# Nanobody substitutions against a DUF4351 domain-containing protein

A helical surface that mixes nonpolar side chains with charged ones poses a chemical problem: a binder has to cover the greasy parts without stranding a charge or meeting it with a like one. The target here, a DUF4351 domain-containing protein from Desulfobacter, presented such a surface to a 118-residue nanobody (VHH).

Target sequence: MTLAEKTKNEGRLEGEIKGLKEAIELGIILKFPGDIDTVMAKVNKIDDLGTLKEIKETIKAAQDISEIMALLK

Starting nanobody: QVQLVESGGGLVQAGGSLRLSCVVSGSVLRVLAMGWYRQAPGKQRELVAAILRGDIIYYVDSVKGRFTISKDNAKKTVYLQMNSLKPEDTADYFCNLIYDDGRVQEVWGQGTQVTVSS

Structure prediction before any mutation:
């Protein structure tokens, strides 16, 4: 992998992470707005794509904020 | 105390443009989200575009590149510029505000009808 390819991949990854965090923030505001500060303080420290995708999908089905909080360790 | 009043709807030909306005009256301490929803007859209300805290902007996929949400804090107004309108954009458009004044509150406008003729 060239330096140019590595730099492009890092930019794409950073964009995907940002997009997932924005989608999570939207989902929490719509479903659990009273928890927005607590949740996003933890979510903003997460850089793992798999974890962020799981949080996003869990928000869709969650009936209780505790389901989201269990993913935030 | 907080009220939202929409305007700018109407009848327009496909390919045309409209600009919706939503004026916020009353004092709002902390805005979490401001946005536009729409509801076509027989369908569920759907989120179209929103400005979240931190000025994060969301669009539903079907309007990306055609609609632009913006705000004017001095006028306490949020706008939806709708370009390249299609018949499937026909709906009642509602302004929504979610804010925190010690507890989370949600306010809706009365709606403004957009009709796009083919």
């Amino acid at each position: 992998m060239t330096l140019a390819e590595k730099t492009k991949n890092e930019g794409r990854l950073e964009g995907e992470i940002k997009g997932l965090k924005e989608a999570i923030e939207l989902g929490i505001i719509l479903k659990f707005p009273g928890d927005i500060d607590t949740v996003m303080a933890k979510v903003n420290k997460i850089d793992d794509l798999g974890t962020l995708k799981e949080i996003k999908e869990t928000i869709k089905a969650a009936q209780d904020i505790s389901e989201i909080m269990a993913l935030l360790k | 105390q907080v009220q939202l009043v929409e305007s700018g709807g109407g009848l327009v030909q496909a390919g045309g443009s409209l600009r919706l306005s939503c004026v916020v009256s009353g004092s709002v301490l902390r805005v979490l989200a401001m946005g536009w929803y729409r509801q076509a007859p027989g369908k569920q209300r759907e989120l179209v575009a929103a400005i979240l805290r931190g000025d994060i902007i969301y669009y539903v996929d079907s309007v990306k590149g055609r609609f632009t949400i913006s705000k004017d804090n001095a006028k306490k107004t949020v706008y939806l510029q709708m370009n390249s309108l299609k018949p499937e954009d026909t709906a009642d458009y509602f302004c929504n505000l979610i804010y925190d004044d010690g507890r989370v509150q949600e306010v809706w406008g009365q709606g403004t009808q957009v009709t796009v003729s083919s």

All structures and binding effects below were computed, not measured. Numbering runs sequentially along each chain, without an antibody scheme. A script chose the substitutions, always in the nanobody, and each design was built on and compared with the best so far, called the template.

## 1. Positions 30, 32 and 52

When it came to R to F at position 30, L to F at position 32 and L to N at position 52, predicted binding got far worse. R30 had formed a salt bridge with target D37, L32 had rested on target I36, and L52 had covered target E25, L26 and I29. The design could not be placed reliably, so no single cause could be identified.

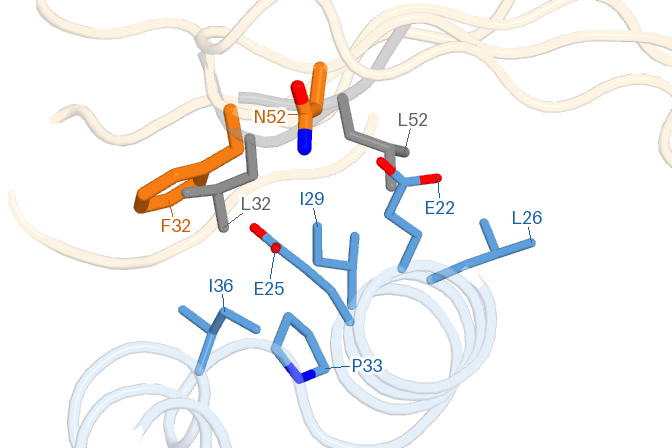
L to N at position 52 and L to F at position 32, overlaid on the template's pose near target E25, L26, I29 and I36, with old side chains gray, new ones orange and target residues blue. Dashes in these pictures mark polar contacts in a single prediction; the text goes by what most predictions agree on, which may be fewer bonds.

## 2. Positions 52, 58 and 98

Introducing L to H at position 52, Y to L at position 58 and I to F at position 98 gave an improvement in predicted binding. In CDR2, H52 lay against target E22, E25 and L26 and hydrogen-bonded to E25, which leucine's side chain cannot do. In CDR3, F98 settled onto target I29 and P33, which isoleucine had only brushed. L58 made less contact with target L26 than tyrosine had.

Elsewhere, nanobody A33, A50 and I56 gained contacts with target I29, L30 and A23, respectively, while L32 eased off target I36 and the salt bridges to target D37 disappeared. Better nonpolar packing and the hydrogen bond plausibly outweighed these losses, though no substitution was isolated. This design became the template.

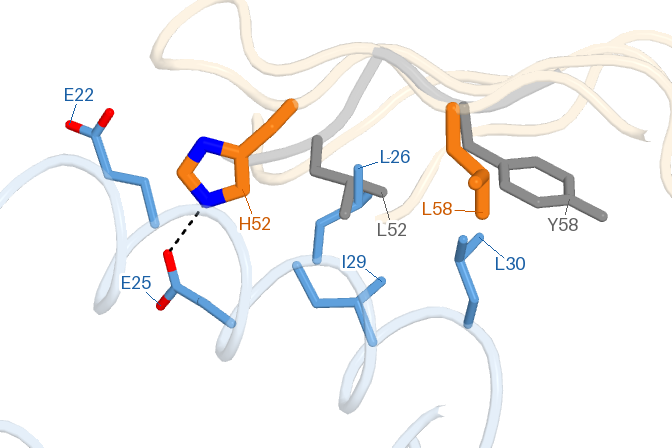
L to H at position 52 and Y to L at position 58, with the old binder overlaid on the new pose, near target E22, E25, L26 and L30.

## 3. Positions 54, 56 and 98

For G to R at position 54, I to F at position 56 and F to E at position 98, the predicted outcome was a large loss of affinity. No dependable pose emerged. One possible cause was putting a carboxylate where F98 had covered nonpolar target I29 and P33.

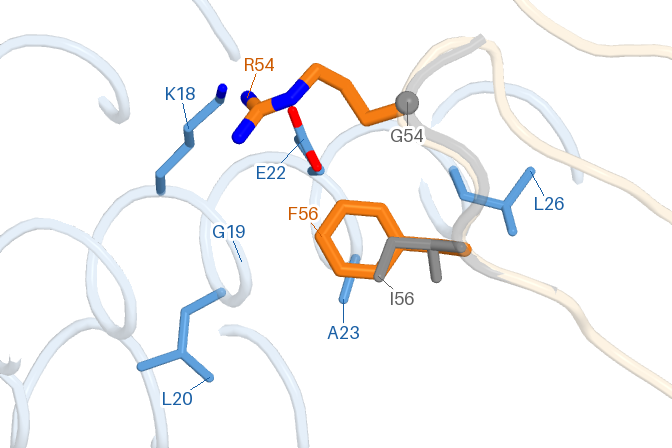
I to F at position 56 and G to R at position 54, overlaid on the template's pose near target K18, E22 and A23.

## 4. Position 56

Judged against the template, I to W at position 56 conferred improved binding in the prediction. Isoleucine at this CDR2 position had reached target E22 and A23; tryptophan kept both and added target G19, L26 and K56. Glycine and alanine leave a shallow stretch on a helix, which probably suited the broad, flat indole. W56 was carried forward in the new template.

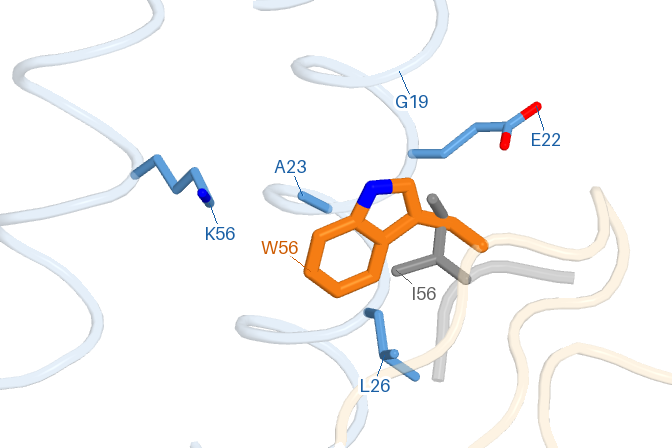
I to W at position 56, with target G19, E22, A23, L26 and K56.

## 5. Positions 53, 54 and 58

Introducing R to K at position 53, G to L at position 54 and L to G at position 58 sharply lowered predicted affinity. R53 had paired with target E25, whereas G54 and L58 had only grazed the target. With no trustworthy pose, contacts offered no explanation, although moving a glycine may have disturbed CDR2.

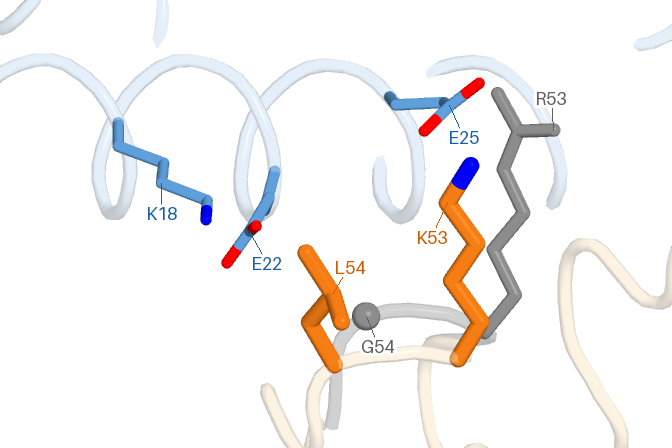
R to K at position 53 and G to L at position 54, with target K18, E22 and E25.

## 6. Positions 32, 54 and 58

The binder was modified by L to Y at position 32, G to E at position 54 and L to M at position 58, and its predicted affinity fell steeply. Y32 packed against target I29 and I36 and hydrogen-bonded to target D37, while M58 pressed onto target L26 and L30, where both leucines had been marginal. However, E54 brought a negative charge beside target E22, and nanobody A33 and V104 lost contacts. Repulsion may have outweighed the added packing.

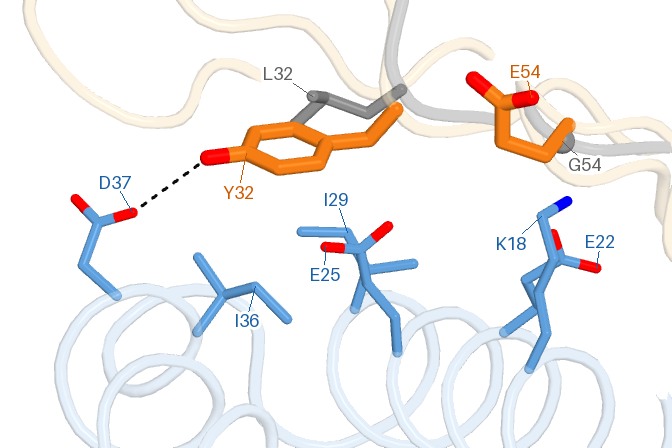
L to Y at position 32 and G to E at position 54, with target E22, I29, I36 and D37.

## 7. Positions 50, 55 and 98

With A to I at position 50, D to T at position 55 and F to Y at position 98, modelled binding got much worse. I50 met target L26 and L30 as alanine had, T55 stayed peripheral, and Y98 added target I36. Other contacts also formed, but nanobody A33 left target I29 and W56 left target G19. The contacts did not clearly account for so large a drop.

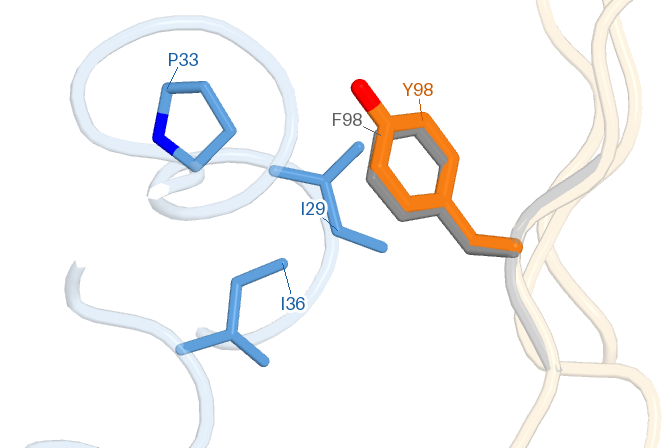
F to Y at position 98, with the old binder overlaid on the new pose, near target I29, P33 and I36.

## 8. Positions 52, 54 and 104

Introducing H to V at position 52, G to Y at position 54 and V to S at position 104 brought a steep decline in predicted binding. The pose was unresolved. Valine could not supply H52's hydrogen bond to target E25, and serine offered less nonpolar surface than V104 had to target I36; either may have contributed.

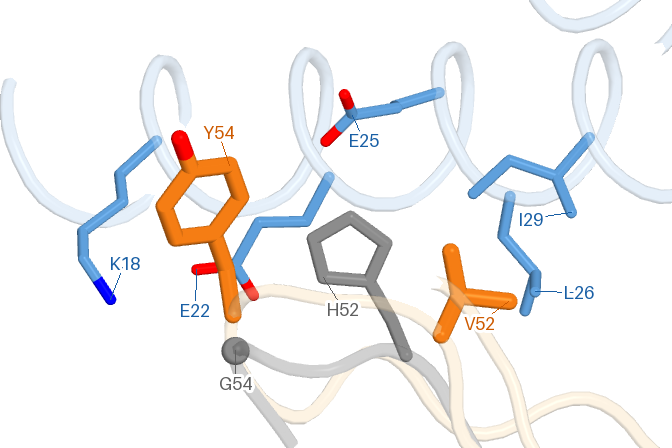
H to V at position 52 and G to Y at position 54, overlaid on the template's pose near target E22, E25 and L26.

## 9. Position 58

For L to P at position 58, the prediction was a major loss of affinity. P58 sat closer against target L26 than leucine had, and nanobody H52 gained a hydrogen bond to the backbone of target E22. Yet W56 lost target G19 and E22, and nanobody A33 lost target I29. Proline's constrained backbone may have displaced the neighbouring residues.

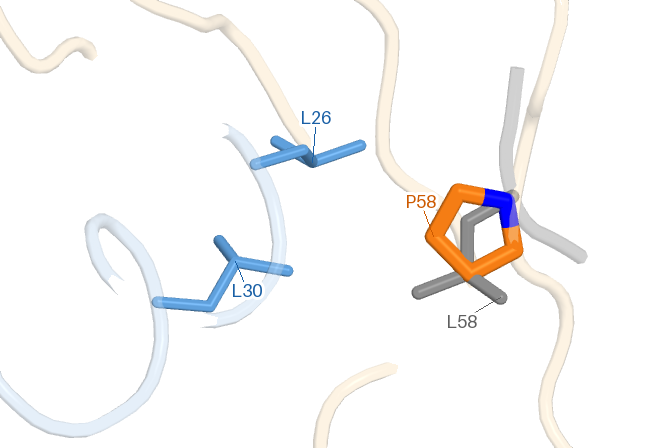
L to P at position 58, with target L26 and L30.

## 10. Positions 52, 53 and 56

Against the template, H to L at position 52, R to P at position 53 and W to R at position 56 conferred greatly diminished predicted binding. No reliable complex was obtained. The substitutions removed both the side chains bonded to target E25 and the indole lying along the helix, probably too much at once.

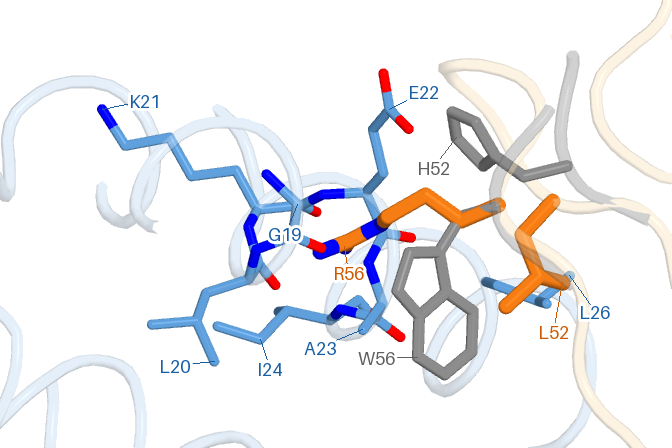
W to R at position 56 and H to L at position 52, overlaid on the template's pose near target G19, E22, A23 and L26.

## 11. Position 98

Introducing F to V at position 98 lowered computed affinity substantially. Valine still met target I29 but no longer reached target P33. Aromatic rings stack well on proline, and the short side chain apparently could not replace that contact.

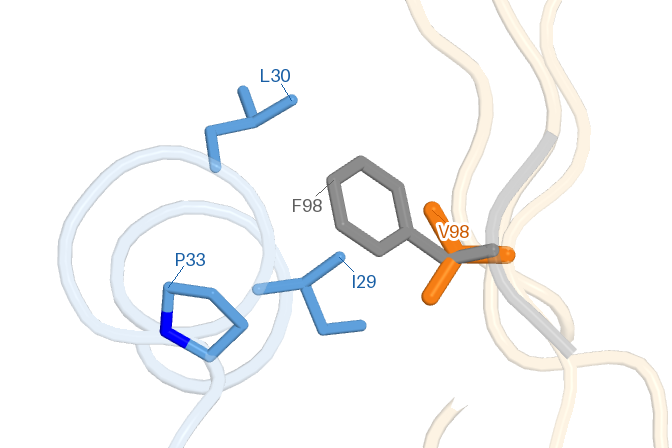
F to V at position 98, with target I29, L30 and P33.

## 12. Positions 52, 56 and 98

The binder received H to L at position 52, W to R at position 56 and F to V at position 98, and its expected affinity fell heavily. Its placement was uncertain. Rings that had covered the target from G19 to P33 were gone, and V98 had already been costly alone.

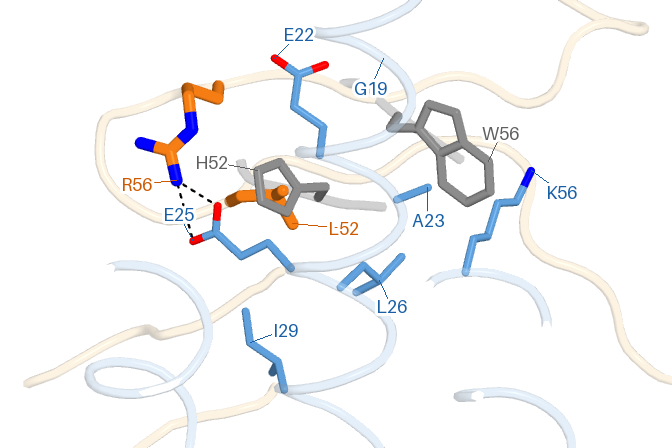
H to L at position 52 and W to R at position 56, with target G19, E22, E25 and L26.

## 13. Positions 52, 54 and 98

When it came to H to Y at position 52, G to L at position 54 and F to M at position 98, predicted binding got far worse. No convincing pose was found. Tyrosine may have been too long for H52's place beside target E25, and methionine lacked a ring for target P33.

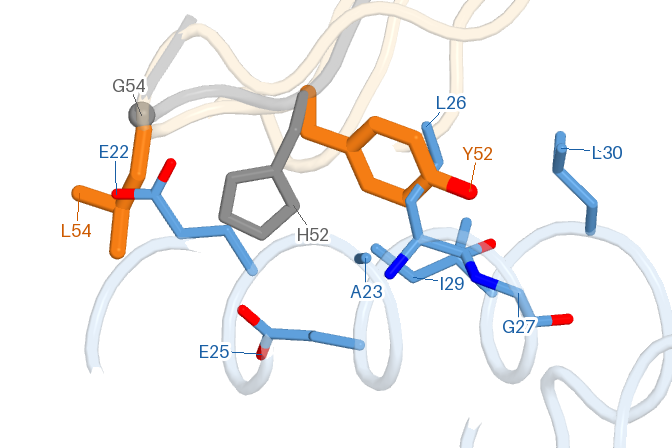
H to Y at position 52 and G to L at position 54, overlaid on the template's pose near target E22, E25 and L26.

## 14. Positions 33, 54 and 98

Introducing A to G at position 33, G to P at position 54 and F to W at position 98 produced a large decline in modelled binding. The nanobody shifted: G33 in CDR1 lost alanine's contact with target I29, P54 made no lasting contact, and W98 covered target L26 and I29 but left P33. Nanobody H52 lost its hydrogen bond, and R30 approached the like-charged target K18. The shift probably cost more than its new contacts repaid.

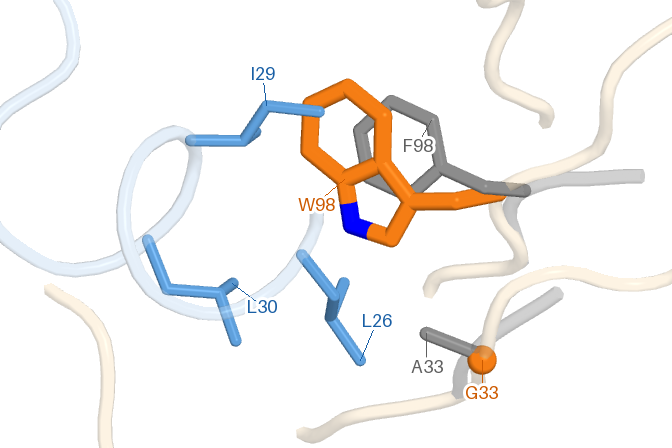
F to W at position 98 and A to G at position 33, with the old binder overlaid on the new pose, near target L26, I29 and L30.

## 15. Position 98

For F to L at position 98, the predicted outcome was a severe loss of affinity. This change alone left no credible pose. Together with the valine result, it suggested that target I29 and P33 needed a ring's shape and reach, beyond simple hydrophobicity.

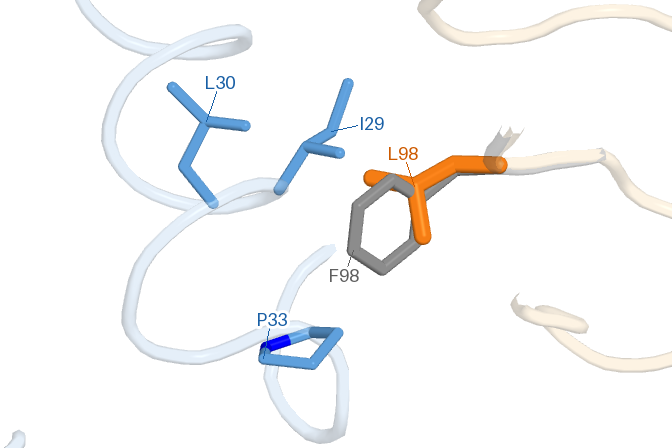
F to L at position 98, overlaid on the template's pose near target I29, L30 and P33.

## 16. Position 53

Judged against the template, R to H at position 53 conferred essentially no change in predicted binding. The salt bridge to target E25 gave way to a glancing contact, while nanobody F98 picked up target L30. Either the salt bridge contributed little or the new packing offset its loss. The template kept R53.

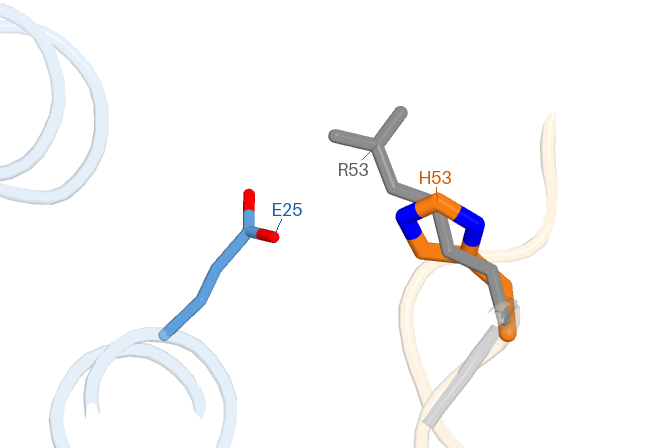
R to H at position 53, with target E25.

## 17. Positions 50, 54 and 58

Introducing A to F at position 50, G to W at position 54 and L to V at position 58 greatly lowered predicted affinity. The model gave no secure placement. A50 had already fitted against target L26 and L30, and G54 had skirted target K18 and E22, so the large rings may have caused crowding.

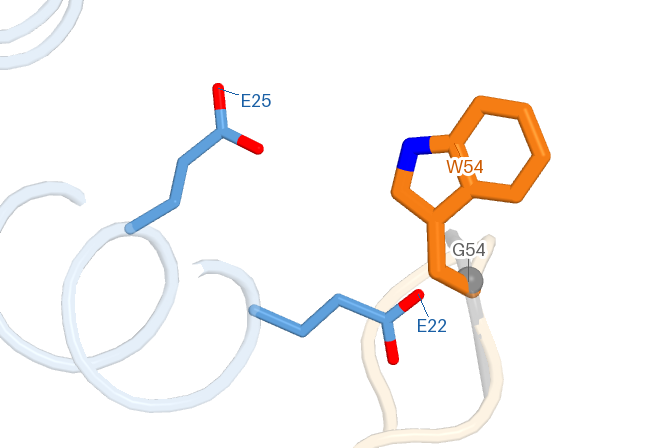
G to W at position 54, overlaid on the template's pose near target E22 and E25.

## The best design and what the target wants

Design 4 was the best overall, combining H52, W56, L58 and F98. It was predicted to bind far better than the starting nanobody, with moderate confidence in its interface.

Final nanobody: QVQLVESGGGLVQAGGSLRLSCVVSGSVLRVLAMGWYRQAPGKQRELVAAIHRGDWILYVDSVKGRFTISKDNAKKTVYLQMNSLKPEDTADYFCNLFYDDGRVQEVWGQGTQVTVSS

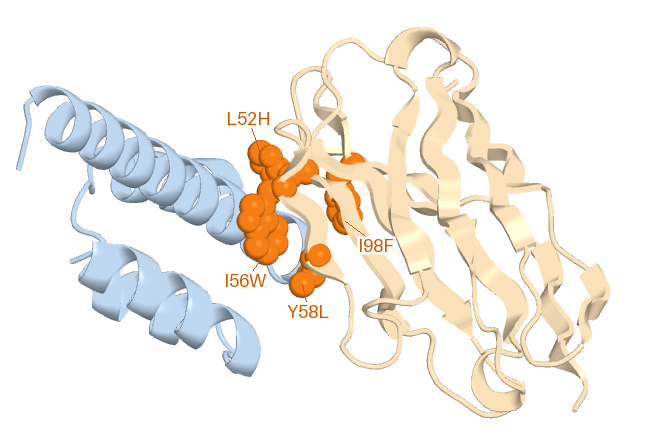
The whole final complex, with the target pale blue, the nanobody pale orange and side chains that differ from the start as orange spheres.

The predictions favored rings laid along the target's helical face. The clearest evidence, from single substitutions, supported tryptophan at position 56 over target G19, E22, A23, L26 and K56, and phenylalanine at position 98 across target I29 and P33. Histidine at position 52 combined packing with a hydrogen bond to target E25, though it was never tested alone. Small nonpolar A33 and A50 fitted against target I29, L26 and L30, and V104 covered target I36. Position 53 accepted arginine or histidine, so its salt bridge appeared dispensable.

The predictions argued against valine or leucine at position 98 and proline at position 58. Less certainly, they favored keeping glycine at position 54 and acidic side chains away from target E22: every design replacing G54 fared much worse, but each carried other substitutions too.